The starting design, a 93-residue minibinder, lay with its first helix across the strands and a helix of its target, a DUF6894 domain-containing protein from Methylobacterium durans. All structures and binding outcomes here were estimated computationally, and none has been measured.

Target sequence: MGRYFFDLHEDDLTISDTVGEDLADRENAGHRASYILTQIAGDAPLTDGGKRLSATVRDEANRIVFTATLNIVGEWGELGTEPFG

Starting binder sequence: DMSGAAFLLIIQRRAKRNPKAVKAFVEALREAAKEIEEEEEKLKELIEHIAEIIEKDPEALEEVFEKYGSELAEIAEKHKGTLSEIIEKILSQ

Here is the predicted structure of the unmutated complex.
């Protein structure tokens, strides 16, 4: 059982977690970080080019124990007919 | 499932992206306060106090989370259904 803090990074936005959460171990904290990223991605739909989100997990000693990154890259399909050259 | 602490972190992010989310959070806190039983009067008074602080100074949200984060996480854990419902309703308007 330990307390973990989740710092969020989205473009130039950083949210520092001052609350924290008690979790069984660092593996559970890693799962929580991944879950948080999926919720943020669903809340902020993809725009042109995609989205990059990350979460950094710290323990009570302020040590980084895990980092999760979620990258979404979108491409439109092929359009139209190319001139024959 | 989402924990109260994770819920608050997502709200903080929403508030940075959408000023309307700050107002929605204040309204949601006030609705959650109505669900609190008389036996927990101290918690109810704290929620109402927090809502008033944020309403009067929306930029104080970060300081409020630093000062009252544990209490807010407990409230969110117990009332996230009500909080989420009210916030989503307001943000959809």
């Amino acid at each position: 059982m330990g307390r973990y803090f989740f710092d969020l990074h989205e473009d130039d936005l950083t949210i520092s977690d001052t609350v924290g959460e008690d979790l069984a171990d660092r593996e559970n904290a890693g799962h929580r970080a991944s879950y948080i990223l999926t919720q943020i991605a669903g809340d902020a739909p993809l725009t042109d080019g995609g989205k990059r989100l990350s979460a950094t997990v710290r323990d009570e000693a302020n040590r980084i124990v895990f980092t999760a990154t979620l990258n979404i890259v979108g491409e439109w399909g092929e359009l139209g007919t190319e001139p024959f050259g | 499932d989402m924990s109260g602490a994770a819920f608050l972190l997502i709200i903080q992010r929403r508030a940075k992206r959408n000023p309307k989310a700050v107002k929605a959070f204040v309204e949601a806190l006030r609705e959650a306060a109505k669900e609190i039983e008389e036996e927990e009067e101290k918690l109810k008074e704290l929620i109402e106090h927090i809502a008033e602080i944020i309403e009067k100074d929306p930029e104080a949200l970060e300081e409020v989370f630093e000062k009252y984060g544990s209490e807010l996480a407990e409230i969110a854990e117990k009332h996230k259904g009500t909080l989420s419902e009210i916030i989503e309703k307001i943000l959809s308007q």

In the binder's opening loop, Met2 rested on target Tyr35 and Gln39, and Ser3 hydrogen-bonded to target Glu21 and Arg32. Along helix 1, Ala6, Leu9 and Ile10 met target Ile36, Phe6 and Asp17, and Gln39, respectively. Further on, binder Arg13, Arg14 and Arg17 formed salt bridges among the target's Glu10, Asp11 and Asp43. Helix 4 reached target Thr18 through Glu66. Each variant was made from the incumbent, the best design up to that point, and compared with it.

With Ala5 to Leu and Arg17 to Asn, both in helix 1, predicted engagement with the target faded. Ala5 had only grazed target Val19, Gly20 and Glu21, whereas leucine leaned on target Phe6 and Asp17. The short, neutral asparagine kept none of Arg17's contacts, including the salt bridges to target Glu10 and Asp11. The binder also shifted, so either added bulk or lost charge could have been responsible.

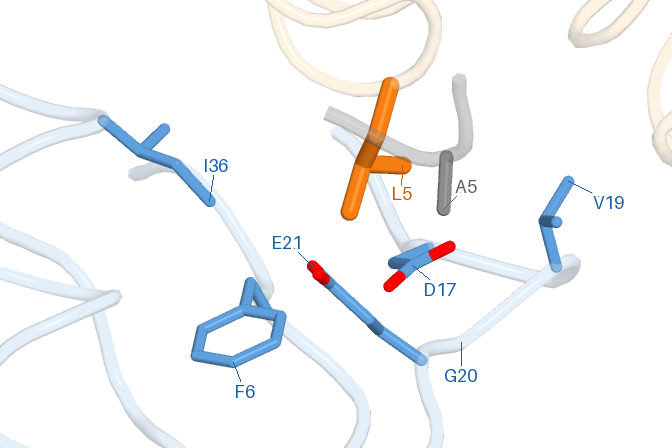
Ala5 to Leu near target Phe6, Asp17 and Val19, with the old side chain gray, the new one orange and target residues blue. The close-ups each come from a single predicted structure, whose polar contacts are dashed; the discussion ignores those that don't recur across predictions.

Next to the incumbent, the variant with Met2 to Leu and Phe65 to Val was predicted to bind about equally well. Leucine kept the loop's contact with target Tyr35 but lost Gln39. In helix 4, valine brushed target Thr18 and Val19 just as phenylalanine had, suggesting that the ring added little there. The starting design remained the incumbent.

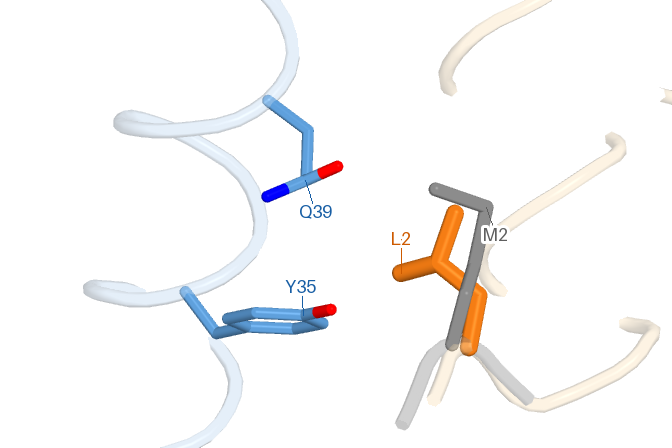
Met2 to Leu beside target Tyr35 and Gln39.

Predicted affinity for Leu9 to Tyr with Ala73 to Ile was severely compromised. Leu9 had sat on target Phe6 and Asp17; tyrosine instead lay against target Leu8, Leu13, Ile15 and Ile40 and hydrogen-bonded to Glu10. Ile73, in helix 4, pressed on target Val19. The binder moved, and Ser3 lost both hydrogen bonds. The larger side chains may have won their contacts by unseating the loop.

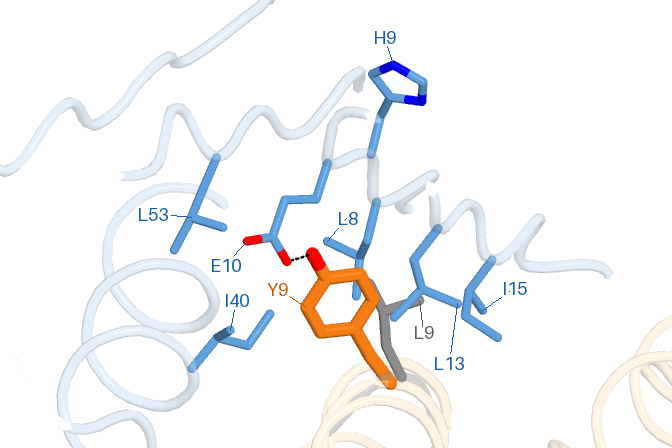
Leu9 to Tyr among target Leu8, Glu10, Leu13, Ile15 and Ile40, with the old binder laid onto the new pose.

With Asp1 to Glu, Met2 to Ile and Arg17 to Pro applied, binding was expected to be greatly reduced. No reliable bound arrangement emerged, so there were no new contacts to read. Proline cannot reproduce arginine's salt bridges to target Glu10 and Asp11, and it disrupts helical hydrogen bonding. That made it a plausible cause, though the two loop mutations could not be excluded.

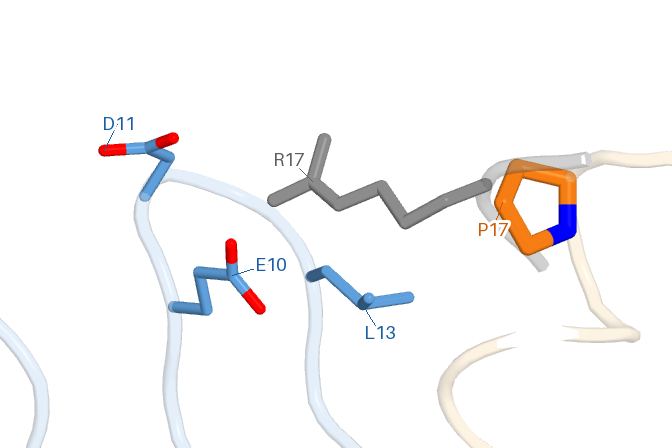
Arg17 to Pro near target Glu10, Asp11 and Leu13, with the variant laid onto the earlier design's pose.

The computed effect of Ala5 to Arg with Gly69 to Glu was strongly unfavorable. Both replaced small residues that had hardly reached the target. Arg5 gained a salt bridge to target Asp17, and Glu69 in helix 4 rested on target Val19. However, binder Ser3 lost its hydrogen bonds and Ala6 left target Ile36. Crowding, or a charge placed against nonpolar valine, may have outweighed the new ion pair.

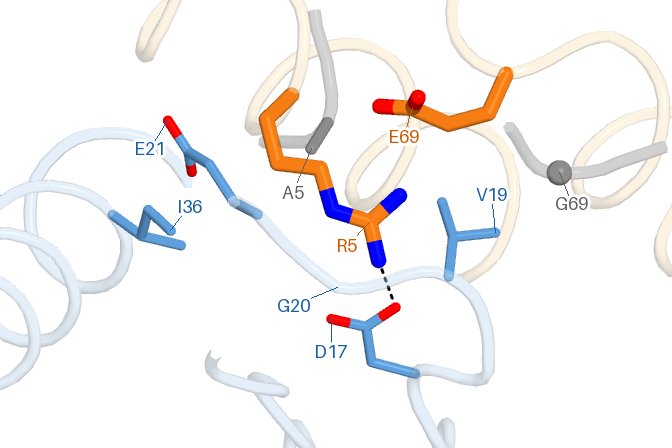
Ala5 to Arg and Gly69 to Glu near target Asp17, Val19 and Glu21.

With Gln12 to Glu and Phe65 to Ile, engagement likely weakened. Gln12 in helix 1 had lain on target Ile15; glutamate touched target Leu13 and came near Glu10, where like charges would repel. The binder adopted a different pose, with Ile65 on target Leu13 and Ile15, away from the Thr18 and Val19 that Phe65 had skimmed. Adding an acid beside this acidic patch was a possible reason for the decline.

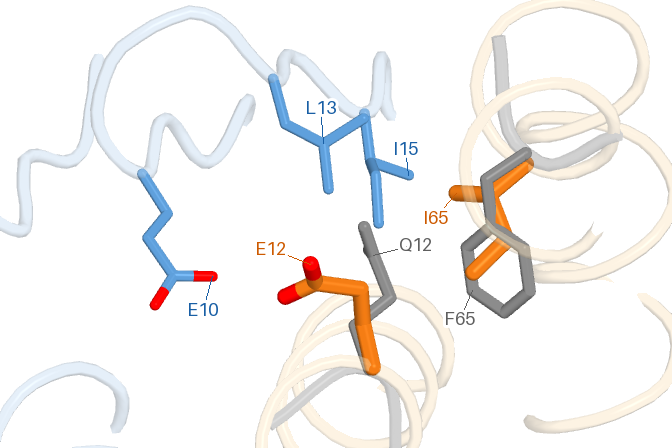
Gln12 to Glu and Phe65 to Ile near target Glu10, Leu13 and Ile15, with the old binder laid onto the new pose.

The variant with Arg14 to Phe and Arg17 to Phe was predicted to bind worse than the incumbent. Phe14 still touched target Asp43, and Phe17 still touched target Glu10 and Leu13. Gone were the salt bridges of both arginines and Arg17's hydrogen bond to the backbone of target Glu10. Covering these acids apparently did not substitute for pairing with their charges.

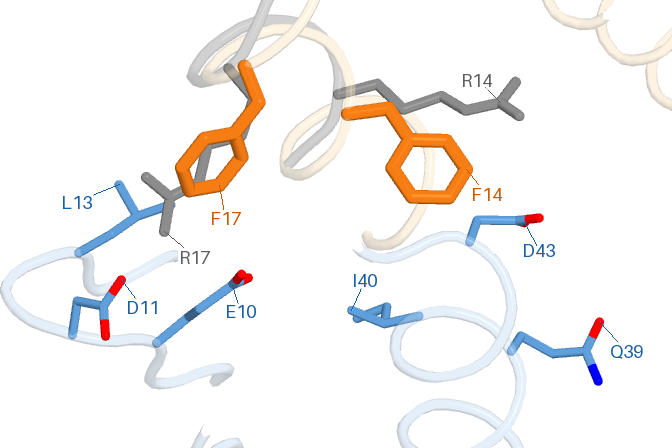
Arg14 to Phe and Arg17 to Phe facing target Glu10, Asp11, Leu13 and Asp43.

For Asp1 to Ser, Arg13 to Tyr and Ser70 to Ala, modelled affinity improved. Arg13 had bridged target Glu10 and Asp43 and touched Ile40, but sat near the like charge of target Lys51. Tyrosine hydrogen-bonded to Glu10 and nestled among target Leu13, Ile15, Ile40, Asp43, Ala44 and Leu53. A neutral ring with a polar tip seemed well suited to this largely hydrophobic site with acids at its rim. Ser1 remained marginal and Ala70, in helix 4, made no lasting contact, but tyrosine's share of the gain was not isolated. All three mutations were carried forward.

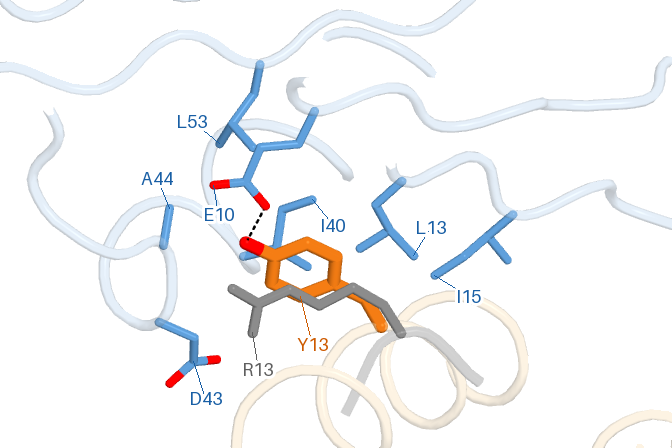
Arg13 to Tyr among target Glu10, Leu13, Ile15, Ile40, Asp43, Ala44 and Leu53.

With Ala5 to Val and Phe65 to Met applied, binding was presumably enhanced, according to the prediction. Valine settled on target Val19 and Glu21, which alanine had scarcely reached, while Met65 only skimmed target Thr18. Valine may have filled a small gap that the longer leucine and arginine had overshot, although methionine could also have contributed. This variant became the incumbent.

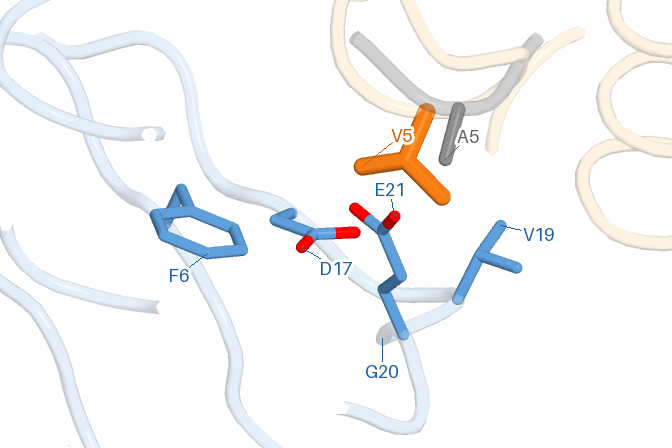
Ala5 to Val near target Val19, Gly20 and Glu21.

The predicted effect of Ser3 to Asp, Tyr13 to Arg and Arg17 to His was markedly unfavorable. Asp3 traded serine's two hydrogen bonds for a salt bridge to target Arg32. Arg13 paired with target Glu10 but lost tyrosine's contacts with target Leu13, Ile15 and Leu53. His17 kept a contact with target Pro45 but gave up the salt bridge to Glu10. The pose changed too, and the new ion pairs seemed a poor exchange for what was lost.

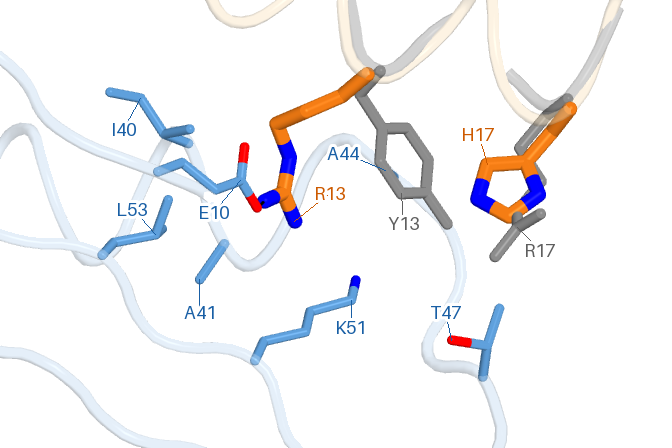
Tyr13 to Arg and Arg17 to His near target Glu10, Ile40, Ala44 and Leu53, with the old binder laid onto the new pose.

With Arg14 to Lys and Ile87 to Val, computed engagement intensified. Lysine preserved the salt bridge to target Asp43, and binder Arg17 gained a contact with the same residue. Position 87, in helix 4, had no persistent target contact before or after. Such small differences did not clearly explain the gain. Both mutations were kept in the new incumbent.

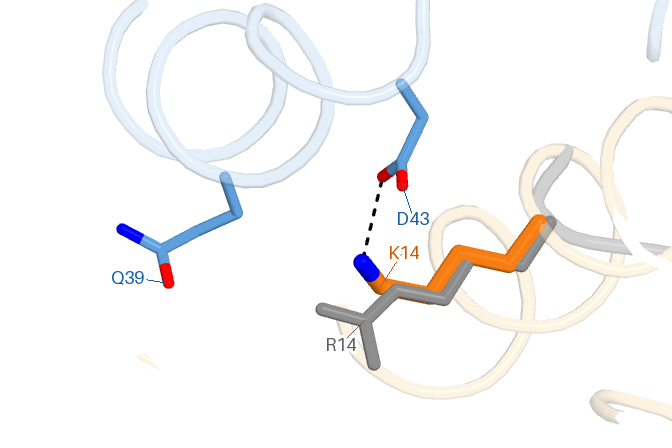
Arg14 to Lys beside target Gln39 and Asp43.

Against that incumbent, the variant with Lys16 to Pro and Ala73 to Ser bound worse in the model. Proline lost lysine's contact with target Leu13, while position 73 stayed at the fringe of target Val19. Nearby, binder Tyr13 let go of target Asp43 and Ala44, and Arg17 lost its salt bridge to target Glu10. Proline may have distorted the end of helix 1 and displaced these neighbors.

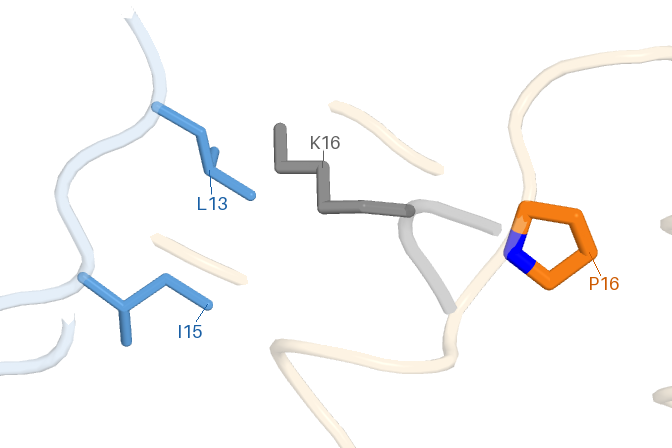
Lys16 to Pro near target Leu13 and Ile15.

Expected affinity for Ser3 to Tyr with Tyr13 to Lys was heavily compromised. The prediction could not place this binder with confidence. A bulky ring had replaced the small serine that bonded to target Glu21 and Arg32, and a flexible cation had replaced the ring lying among the target's hydrophobic residues. Either might have been enough.

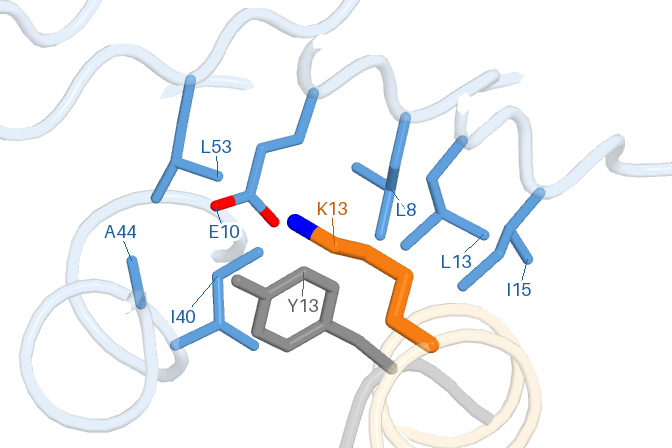
Tyr13 to Lys near target Glu10, Leu13, Ile15, Ile40 and Leu53, with the variant laid onto the earlier design's pose.

With Ile10 to Leu and Ala70 to Glu applied, predicted binding was sharply reduced. Leucine kept isoleucine's contact with target Ile40 but lost Gln39, and Glu70 only glanced off target Arg3 and Val19. Binder Ser1 lost a backbone hydrogen bond to target Arg32. Isoleucine's branching may have fitted the target helix better, but these modest changes hardly accounted for so large a drop.

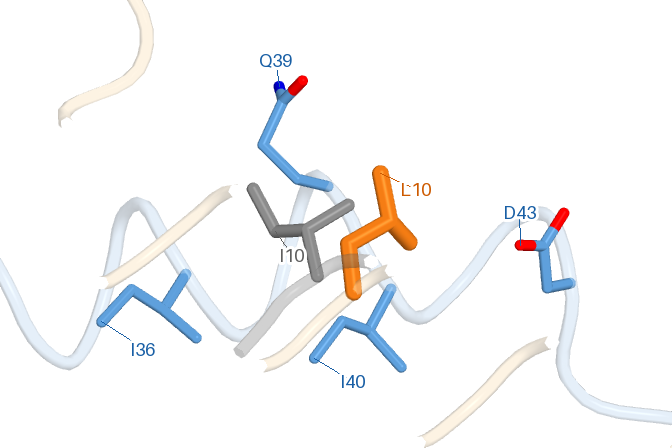
Ile10 to Leu near target Ile36, Gln39, Ile40 and Asp43.

The modelled effect of Lys14 to Ala with Gly69 to Leu was highly unfavorable. Alanine abolished the salt bridge to target Asp43. Leu69 pressed on target Val19, and binder Val5 lost its own contact there. New hydrogen bonds from binder Met2 and Tyr13 did not compensate. The result fitted both a need for positive charge at 14 and, as with glutamate earlier, a lack of room at 69.

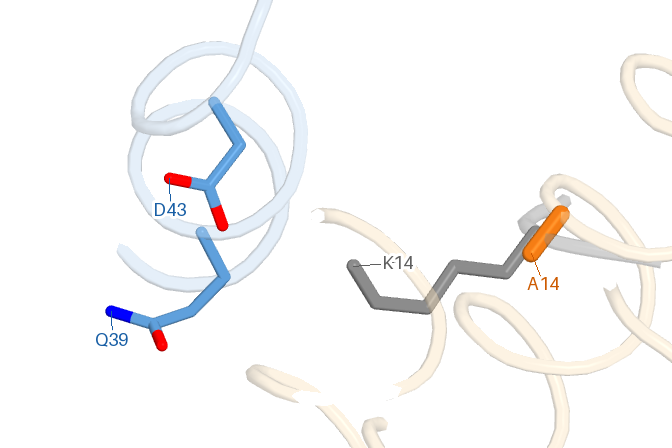
Lys14 to Ala beside target Gln39 and Asp43.

With Met2 to Ile and Ala73 to Ile, predicted engagement faded steeply. Ile2 scarcely reached target Tyr35, on which methionine had rested, and Ile73 merely brushed target Val19. Binder Val5 gained contacts, but Ser1 and Ser3 lost hydrogen bonds to target Arg32 and Glu21, respectively. Since leucine had been tolerated at position 2, branching next to the backbone may have disturbed the loop. Ile73, however, had also appeared in an earlier variant that fared much worse.

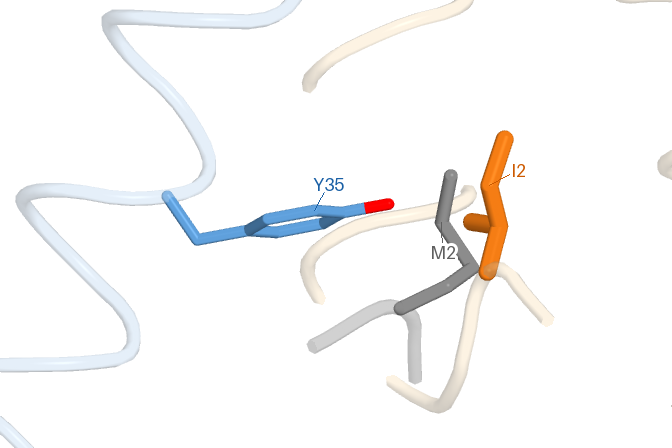
Met2 to Ile beside target Tyr35.

The best design overall was the incumbent carrying Asp1 to Ser, Ala5 to Val, Arg13 to Tyr, Arg14 to Lys, Phe65 to Met, Ser70 to Ala and Ile87 to Val. It was predicted to bind far better than the starting design, with a confidently modelled interface.

Final binder sequence: SMSGVAFLLIIQYKAKRNPKAVKAFVEALREAAKEIEEEEEKLKELIEHIAEIIEKDPEALEEVMEKYGAELAEIAEKHKGTLSEIVEKILSQ

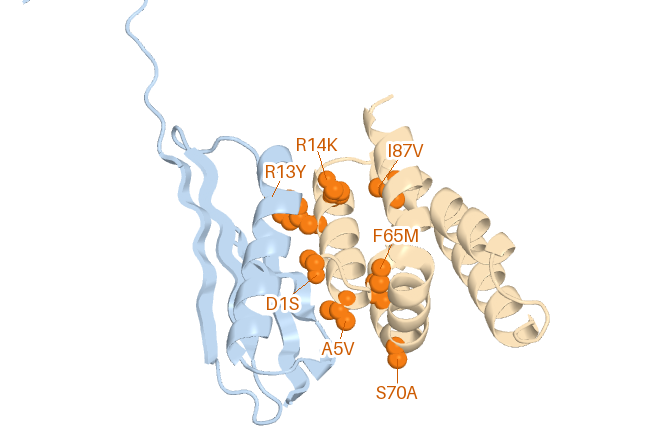
The final complex, with the target pale blue, the binder pale orange and side chains that differ from the start shown as orange spheres.

Every variant combined mutations, so the preferences at single positions remained inferences. The predictions favored an interface carried by the opening loop and helix 1. In the loop, that meant methionine or leucine at 2 against target Tyr35, and serine at 3 for target Glu21 and Arg32. Along the helix, it meant compact nonpolar side chains: Val5 on target Val19, Ala6 on Ile36, Leu9 on Phe6 and Ile10 on Gln39 and Ile40. Tyrosine at 13 made the broadest contact, filling the target's hydrophobic patch while bonding to its Glu10. Positive charge was favored at 14 and 17, facing target Asp43 and Glu10.

The predictions argued against proline in helix 1, an acid at 12, isoleucine at 2, long or bulky replacements at 5 and 9, and enlargement of the small helix 4 residues facing target Val19. New contacts tended not to pay when they cost the loop its hydrogen bonds.